# Substitutions in a nanobody against cob(III)alamin/cob(II)alamin reductase

The starting design is a nanobody modelled against a helix, a strand and nearby loops of cob(III)alamin/cob(II)alamin reductase from Enterobacteriaceae. The target sequence may represent just one domain.

Target: MDTVLVNAAECEPMLKVDQQLMAQQADRLIRGLGYAMTATGAREGIIALKAKYAPAIAALTPRLPEWARLHILPDVYPAGDEVLTIWLATGRRVPPAALPVSVGVVVNNVQTVLNIARAVEQAIR

Starting nanobody: QVQLQESGGGLVQPGGSLRLSCAASGLTSTPDYMSWYRQAPGKERELVATTMVAEGTAQYADSVKGRFTISRDNAKNTVSLQMNSLKPEDTAVYYCNLLFVRGGWLTPYWGQGTQVTVSS

Here is the predicted structure of the unmutated complex.
Amino acid sequence: MDTVLVNAAECEPMLKVDQQLMAQQADRLIRGLGYAMTATGAREGIIALKAKYAPAIAALTPRLPEWARLHILPDVYPAGDEVLTIWLATGRRVPPAALPVSVGVVVNNVQTVLNIARAVEQAIR
Amino acid sequence: QVQLQESGGGLVQPGGSLRLSCAASGLTSTPDYMSWYRQAPGKERELVATTMVAEGTAQYADSVKGRFTISRDNAKNTVSLQMNSLKPEDTAVYYCNLLFVRGGWLTPYWGQGTQVTVSS
Repeated sequence: MDTVLVNAAECEPMLKVDQQLMAQQADRLIRGLGYAMTATGAREGIIALKAKYAPAIAALTPRLPEWARLHILPDVYPAGDEVLTIWLATGRRVPPAALPVSVGVVVNNVQTVLNIARAVEQAIR
Repeated sequence: QVQLQESGGGLVQPGGSLRLSCAASGLTSTPDYMSWYRQAPGKERELVATTMVAEGTAQYADSVKGRFTISRDNAKNTVSLQMNSLKPEDTAVYYCNLLFVRGGWLTPYWGQGTQVTVSS
């Protein structure tokens, strides 16, 4: 794996929870992304989110380390299209019937990454 | 070459008002987001207000809602922060921030900051 992608652009009515979590727990999200990169051997982390998520963007921007970046998706971007998200964020095309790992990308949602941080930090105290 | 210059900071009594301005030069395009952050001594830089330029809607930190208003001048190179009902807890260096999105990438620009001190 060379990239961990956090898909924060799922288009469900309850995605406000993810936006609030990113704004409130930006530091934990970034730590969880770092843990996921270590576990997969990835060298880059990407958080993909929609342009209208201004508070989340503002909370994350000053905290981003050099190995992570935000990718801003169009507001009309179809929800749940993981292949399109990977293409927009990385320029890579997942082949038909293939998984993101086939192009070196591991995809997680916001809550999974936050849970990774909680699990790792509880295990080391 | 993008340069941001904050102005309008100073010393004010509790309950008073200040208006911060941020002048941008060297712009080749319109920024996607304009924001104000602040940093008090010994604390991390925190978001105060942000606006998405295309929509013009604003979001505020809970601690300043109803007291602060972010606005953009019609000259489009200036973002302002009207600060009313100031409290000692608002004392901080205030920073202007512009974010540009190109091909999905974010490029931030920061000003040098302007000191706001609320004290009797």

Every structure and outcome here is computed, with nothing measured in a laboratory. Numbering is sequential along each chain and follows no antibody scheme.

The binder's CDR3 loop lies along the target strand from Arg69 to Ile72, using Val101, Gly104, Trp105 and Leu106. Tyr33 in CDR1, together with Thr50, Met52 and Gln59 in CDR2, covers the target's loop and helix from Ala51 to Ala58. Framework residues Tyr37, Leu47 and Trp110 meet the helix around target Ala58 and Pro62.

Each variant is built on and compared with the reference, the best design so far, which is initially the starting nanobody.

## Tyr33His and Glu55Phe

What happens when Tyr33His in CDR1 is paired with Glu55Phe in CDR2?

The variant is predicted to bind worse and is dropped. Tyr33 hydrogen-bonds to the backbone of target Ala51 and rests against Ala51, Ala54 and Ile57, while Glu55 sits near the target's similarly charged Asp75. Histidine shortens the first side chain, and phenylalanine removes the charge from the second. The variant has no reliable pose, and the two effects cannot be separated.

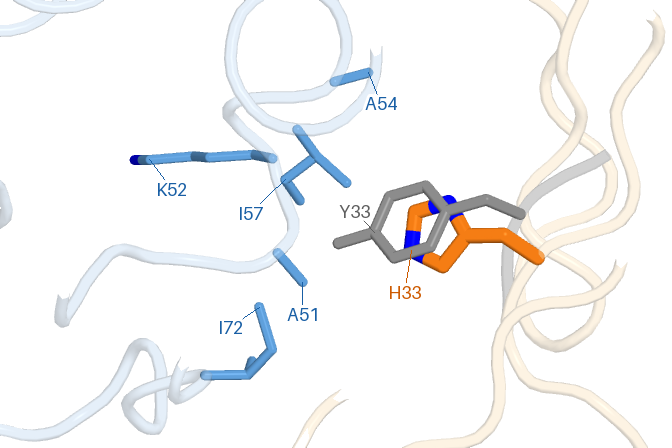
Tyr33His near target Ala51, Ala54 and Ile57, with the old side chain gray, the new one orange and target residues blue. Each close-up shows one of several predicted models, with close polar atoms joined by dashes; the description keeps to bonds found in a majority of the models.

## Gly104Ala

How does Gly104Ala in CDR3 fare?

It is far less likely to bind, by the model, so glycine stays. The backbone of Gly104 hydrogen-bonds to that of target Ile72. Even a methyl group may crowd this close approach or disfavor the loop's shape, though the variant's placement is too uncertain to tell.

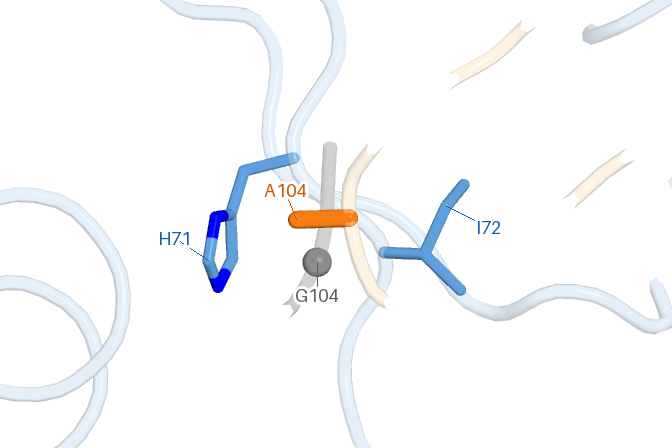
Gly104Ala beside target His71 and Ile72.

## Tyr33Val

What does Tyr33Val do in CDR1?

Predicted binding is far worse, and the reference stands. The model finds no dependable pose. Valine is short and has no hydroxyl, so it probably cannot replace tyrosine's bond to target Ala51 or its packing against the helix.

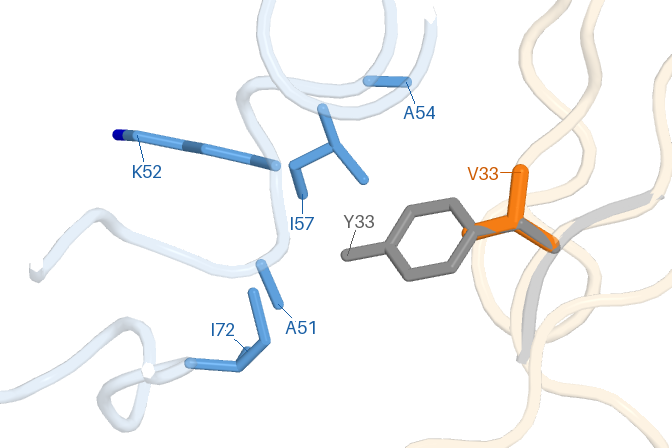
Tyr33Val laid onto the reference pose, with target Ala51, Ala54 and Ile57.

## Gln59Met

What follows from Gln59Met in CDR2?

The model makes this variant far less likely to bind, and it is set aside. Gln59 lies against Pro55 in the target helix. Methionine offers similar length without the polar amide and might seem suited to a proline ring. That contact does not explain the loss, and the new pose is uncertain.

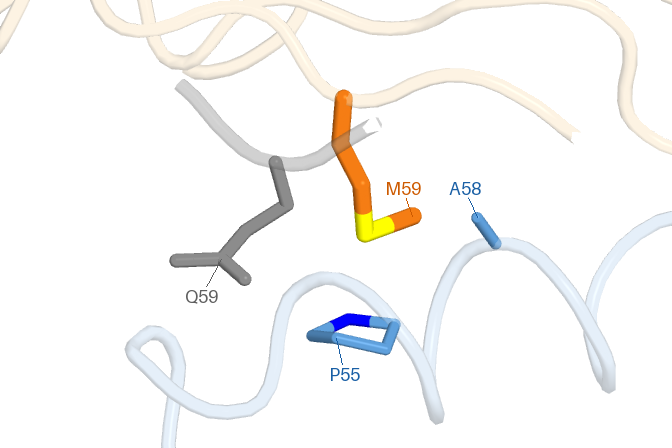
Gln59Met near target Pro55 and Ala58.

## Met52Leu and Gly104Ala

How do Met52Leu in CDR2 and Gly104Ala in CDR3 behave together?

The pair is predicted to bind far worse, with no trustworthy placement, and neither is kept. Leucine puts a branched chain where flexible Met52 meets target Ala51 and Lys52. Because Gly104Ala causes a large loss alone, the result says little about leucine.

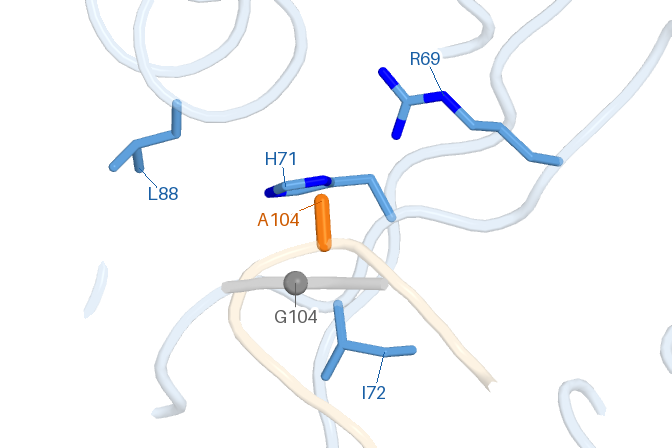
Gly104Ala overlaid on the reference pose, near target Arg69, His71 and Ile72.

## Glu55Asp and Leu106Tyr

What comes of Glu55Asp in CDR2 with Leu106Tyr in CDR3?

Binding becomes far less likely, by the model, and both are discarded. Aspartate keeps the negative charge that lies near target Asp75. Leu106 nestles against target Leu70 and Ile72, a nonpolar surface where a larger ring bearing a hydroxyl may fit poorly. This remains an inference, since the variant cannot be placed reliably.

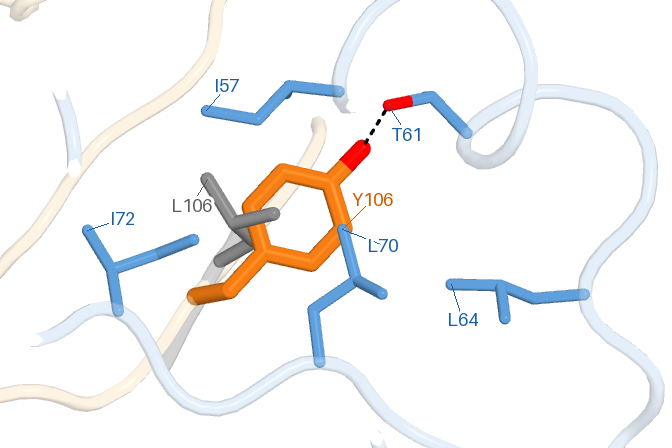
Leu106Tyr among target Ile57, Thr61, Leu70 and Ile72.

## Met52Phe and Glu55Ala

What if CDR2 takes both Met52Phe and Glu55Ala?

This variant is predicted to bind far worse, leaving the reference unchanged. A rigid ring replaces the methionine against target Ala51 and Lys52, while alanine removes a possible repulsion from target Asp75. The ring may be hard to accommodate, but no clear pose or single substitution confirms it.

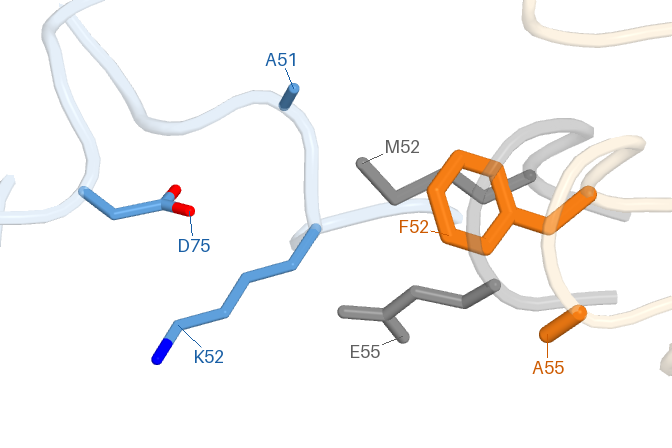
Met52Phe and Glu55Ala with target Ala51, Lys52 and Asp75.

## Gly104Leu

How does CDR3 respond to Gly104Leu?

By the model, the nanobody is far less likely to bind, so Gly104 remains. As with alanine, the pose becomes uncertain. Large losses with both a small and a bulky side chain suggest that backbone pairing with target Ile72 depends on glycine's size or flexibility.

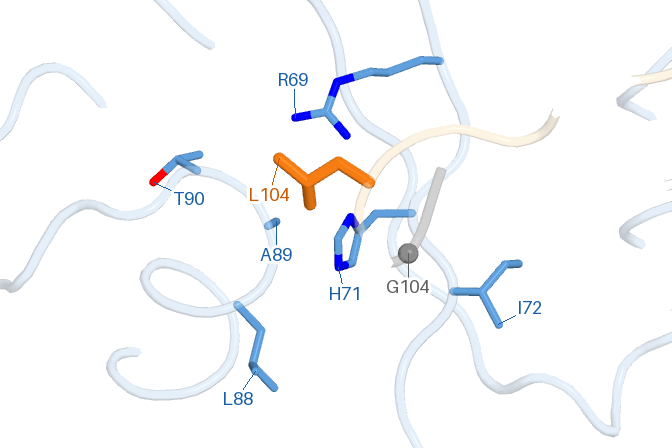
Gly104Leu laid onto the reference pose, with target His71, Ile72, Leu88 and Ala89.

## Thr50Leu

What does Thr50Leu do in CDR2?

It is predicted to bind better and becomes the reference. Thr50 rests on target Ala54 and Ala58, whereas the larger, nonpolar leucine only grazes Ala54, so local packing does not explain the gain.

Elsewhere, binder Leu106 gains a backbone hydrogen bond with target Leu70, and binder Trp105 reaches target Ile46. The binder's Tyr33 and Met52 lose contact with target Ala54 and Lys52, respectively. Leucine may shift the nanobody toward fuller pairing with the target strand.

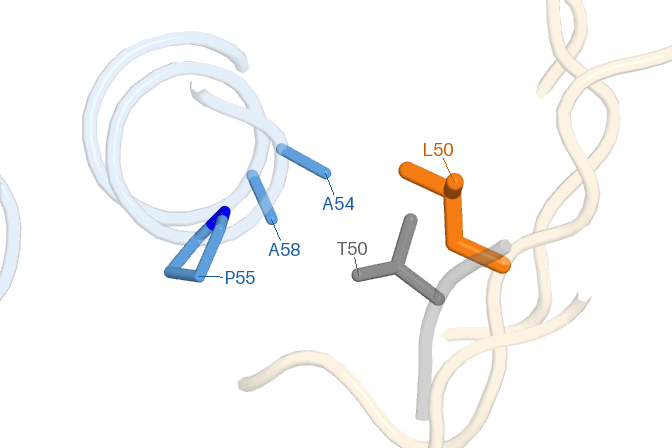
Thr50Leu beside target Ala54, Pro55 and Ala58.

## Trp105Thr

How does Trp105Thr in CDR3 fare?

The variant is more likely to bind, by the model, and is carried forward. Tryptophan spreads over target Ile46, Arg69, Leu70, His71 and Ala89. Threonine keeps only the contact with Arg69 but adds a hydrogen bond to it. That polar partnership, perhaps helped by threonine's preference for extended backbones, appears to outweigh the broad aromatic contact.

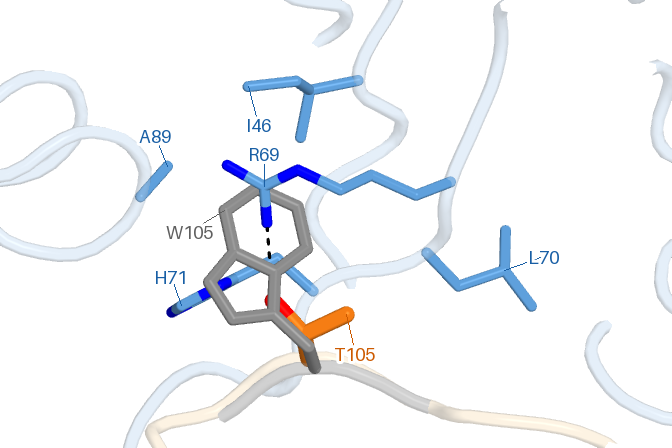
Trp105Thr with target Ile46, Arg69, Leu70, His71 and Ala89.

## Leu99Arg

What is the effect of Leu99Arg in CDR3?

Predicted binding is far worse, and the substitution is dropped. Leu99 only brushes target Ile57 and Thr61. Arginine may force a long, charged chain into a spot with no compensating charge, although the model cannot settle on a pose.

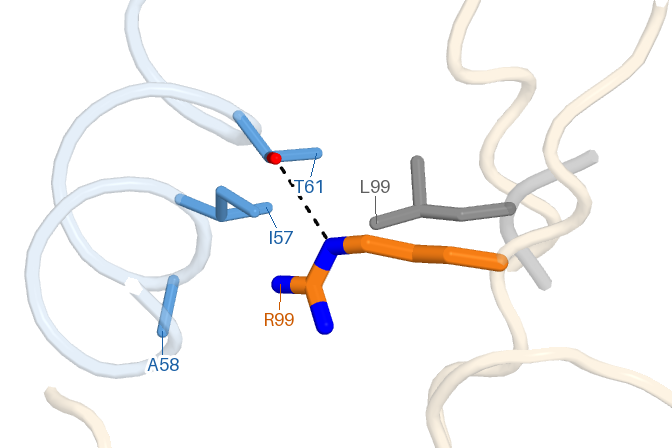
Leu99Arg near target Ile57, Ala58 and Thr61.

## Gln59Trp and Gly104Thr

What happens with Gln59Trp in CDR2 and Gly104Thr in CDR3?

Together they make binding far less likely, by the model, and the reference holds. Both add bulk, one at the contact with target Pro55 and the other at the backbone bond to target Ile72. Each position is sensitive in earlier variants, so either could account for the loss and the uncertain pose.

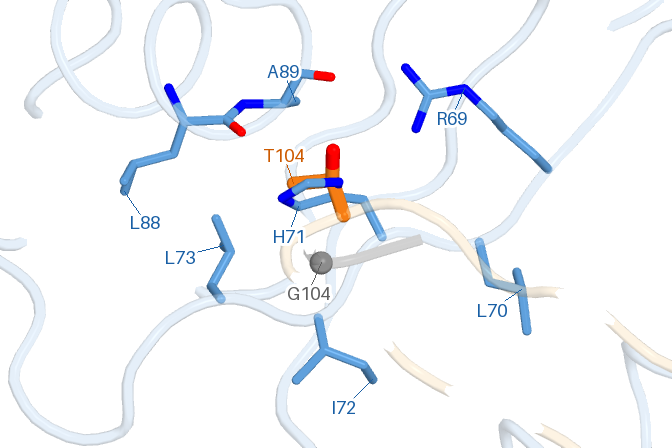
Gly104Thr overlaid on the reference pose, near target Arg69, His71, Ile72 and Leu88.

## Ala58Ile

What follows from Ala58Ile in the binder's CDR2?

The design is predicted to bind better, so Ile58 joins Leu50 and Thr105 in the reference. Neither alanine nor isoleucine touches the target consistently here, which leaves the gain unexplained by contacts. The larger, branched side chain might influence the shape of CDR2.

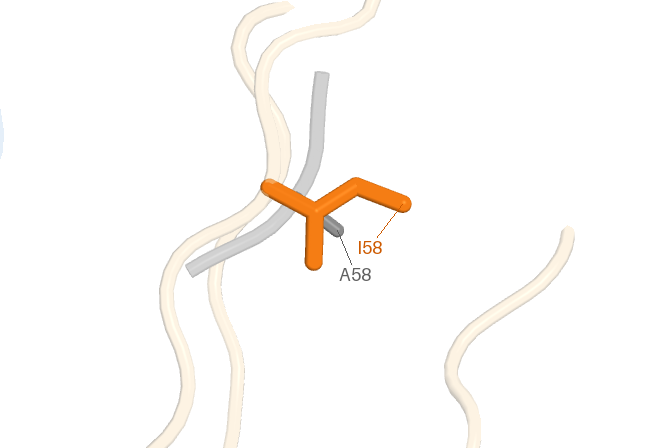
Binder Ala58Ile, with no target residue close enough to be drawn.

## Tyr33Ile

How does CDR1 respond to Tyr33Ile?

The variant is far less likely to bind, by the model, and tyrosine stays. In this reference, Tyr33 still bonds to the backbone of target Ala51 and leans on target Ile57. Isoleucine, like valine, gives no reliable pose, suggesting that a nonpolar chain cannot stand in for tyrosine's reach and hydroxyl.

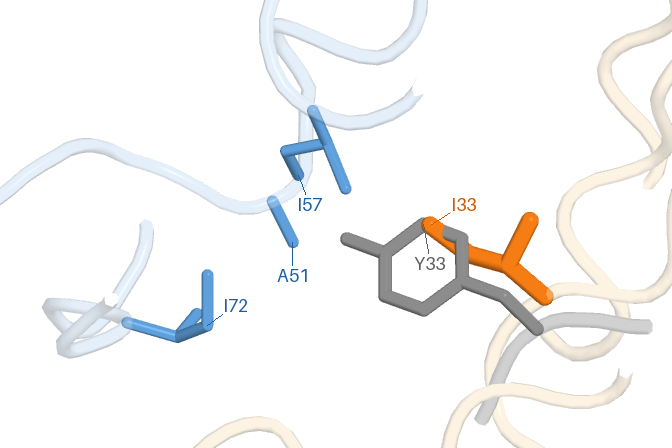
Tyr33Ile with target Ala51, Ile57 and Ile72.

## Glu55Asp

What does Glu55Asp in CDR2 do alone?

Predicted binding is about the same, and the reference keeps Glu55. Neither acid makes a lasting target contact in this setting, so shortening the chain plausibly matters little. This points toward Leu106Tyr as the cause of the earlier paired loss, though that variant has a different background.

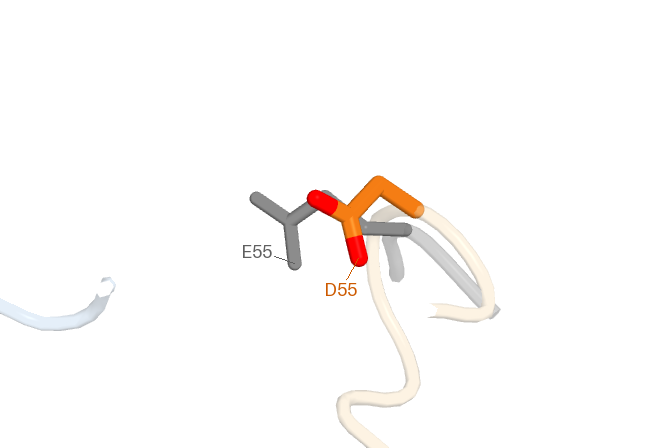
Glu55Asp, with no target residue near enough to be drawn.

## Gly104Thr and Leu106Phe

What if CDR3 takes both Gly104Thr and Leu106Phe?

The pair is predicted to bind far worse and is discarded. Gly104 and Leu106 make backbone hydrogen bonds with target Ile72 and Leu70, respectively, and Leu106 also fits against target Ile57, Leu70 and Ile72. Extra bulk at either position could disturb this pairing, but the pose is uncertain and neither substitution is tested alone.

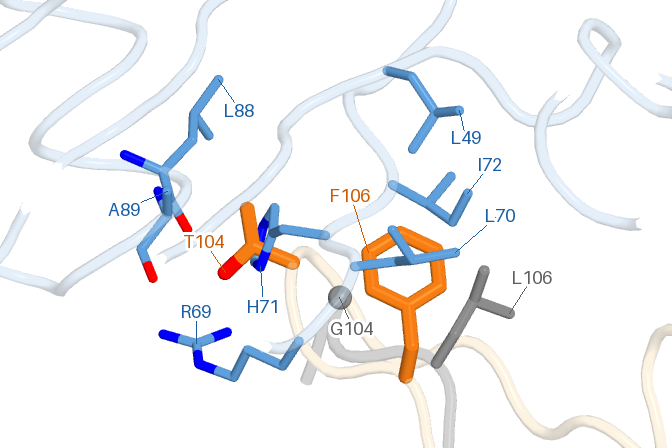
Gly104Thr and Leu106Phe laid onto the reference pose, with target Leu70, His71 and Ile72.

## Met52Arg and Leu99Ala

What comes of Met52Arg in CDR2 with Leu99Ala in CDR3?

Binding is more likely, by the model, and both enter the reference. Met52 touches target Lys52 and Ala54 beforehand, whereas Arg52 lies against target Ala51 and forms a salt bridge with Asp75. Shrinking Leu99 removes its contact with target Thr61, which binder Pro108 now meets, and binder Leu106 loses touch with target Ile57. The new charge pair is a plausible source of the gain, but the credit cannot be divided between the substitutions.

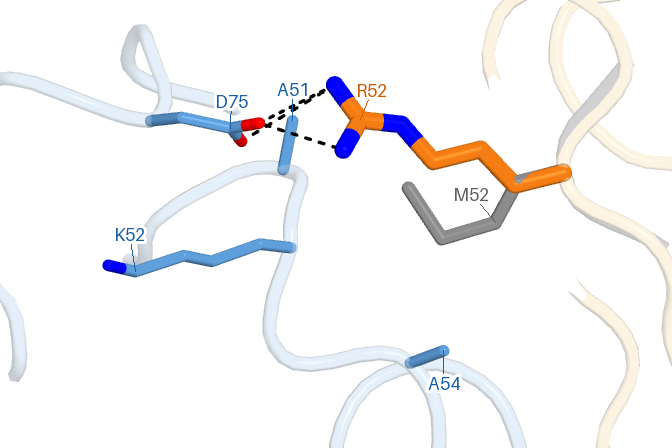
Met52Arg with target Ala51, Lys52, Ala54 and Asp75.

## Arg52Ser and Thr105Trp

How do Arg52Ser in CDR2 and Thr105Trp in CDR3 behave together?

The variant is predicted to bind worse, and neither is kept. Serine gives up the salt bridge to target Asp75 and the contact with Ala51. Tryptophan regains its spread over target Ile46, Arg69, Leu70, His71 and Ala89 but lacks the hydrogen bond to Arg69. Both lost polar interactions may contribute, in keeping with the earlier preference for Thr105.

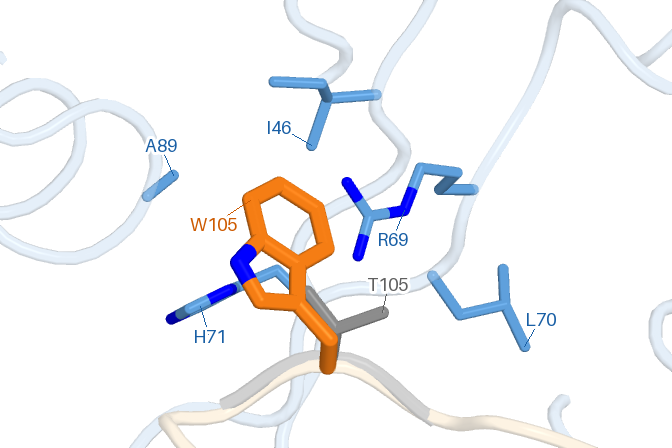
Thr105Trp with target Ile46, Arg69, Leu70, His71 and Ala89.

## The resulting design and what the target favors

The best design carries Thr50Leu, Met52Arg, Ala58Ile, Leu99Ala and Trp105Thr. It is predicted to bind far better than the starting nanobody, and its interface is modelled with confidence.

Final nanobody: QVQLQESGGGLVQPGGSLRLSCAASGLTSTPDYMSWYRQAPGKERELVALTRVAEGTIQYADSVKGRFTISRDNAKNTVSLQMNSLKPEDTAVYYCNLAFVRGGTLTPYWGQGTQVTVSS

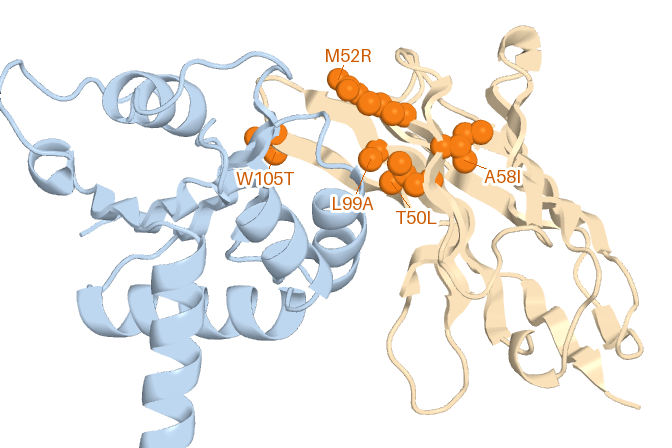
The whole final complex, with the target pale blue, the binder pale orange and side chains that differ from the start as orange spheres.

The predictions favor a CDR3 that pairs backbone to backbone with target Leu70 and Ile72. This goes with glycine at binder position 104, a small hydrogen-bonding threonine at 105 facing target Arg69, and leucine at 106 for nonpolar packing.

At the target's loop and helix, they favor binder Tyr33 bonded to the Ala51 backbone, Leu50 against target Ala58 in the final pose, and Gln59 against target Pro55. Binder Arg52, which pairs with target Asp75, is favored in combination with a small Ala99, and binder Ile58 helps without steady contact. Framework residues Tyr37, Arg45, Leu47 and Trp110 cover the area around target Ala58 and Pro62, though no variant tests them.

In the binder, the predictions argue against adding a side chain at 104, replacing Tyr33 with an aliphatic residue, or placing methionine at 59 or arginine at 99. Aromatic rings at 52 and 106 are also suspect, although that evidence comes only from paired substitutions.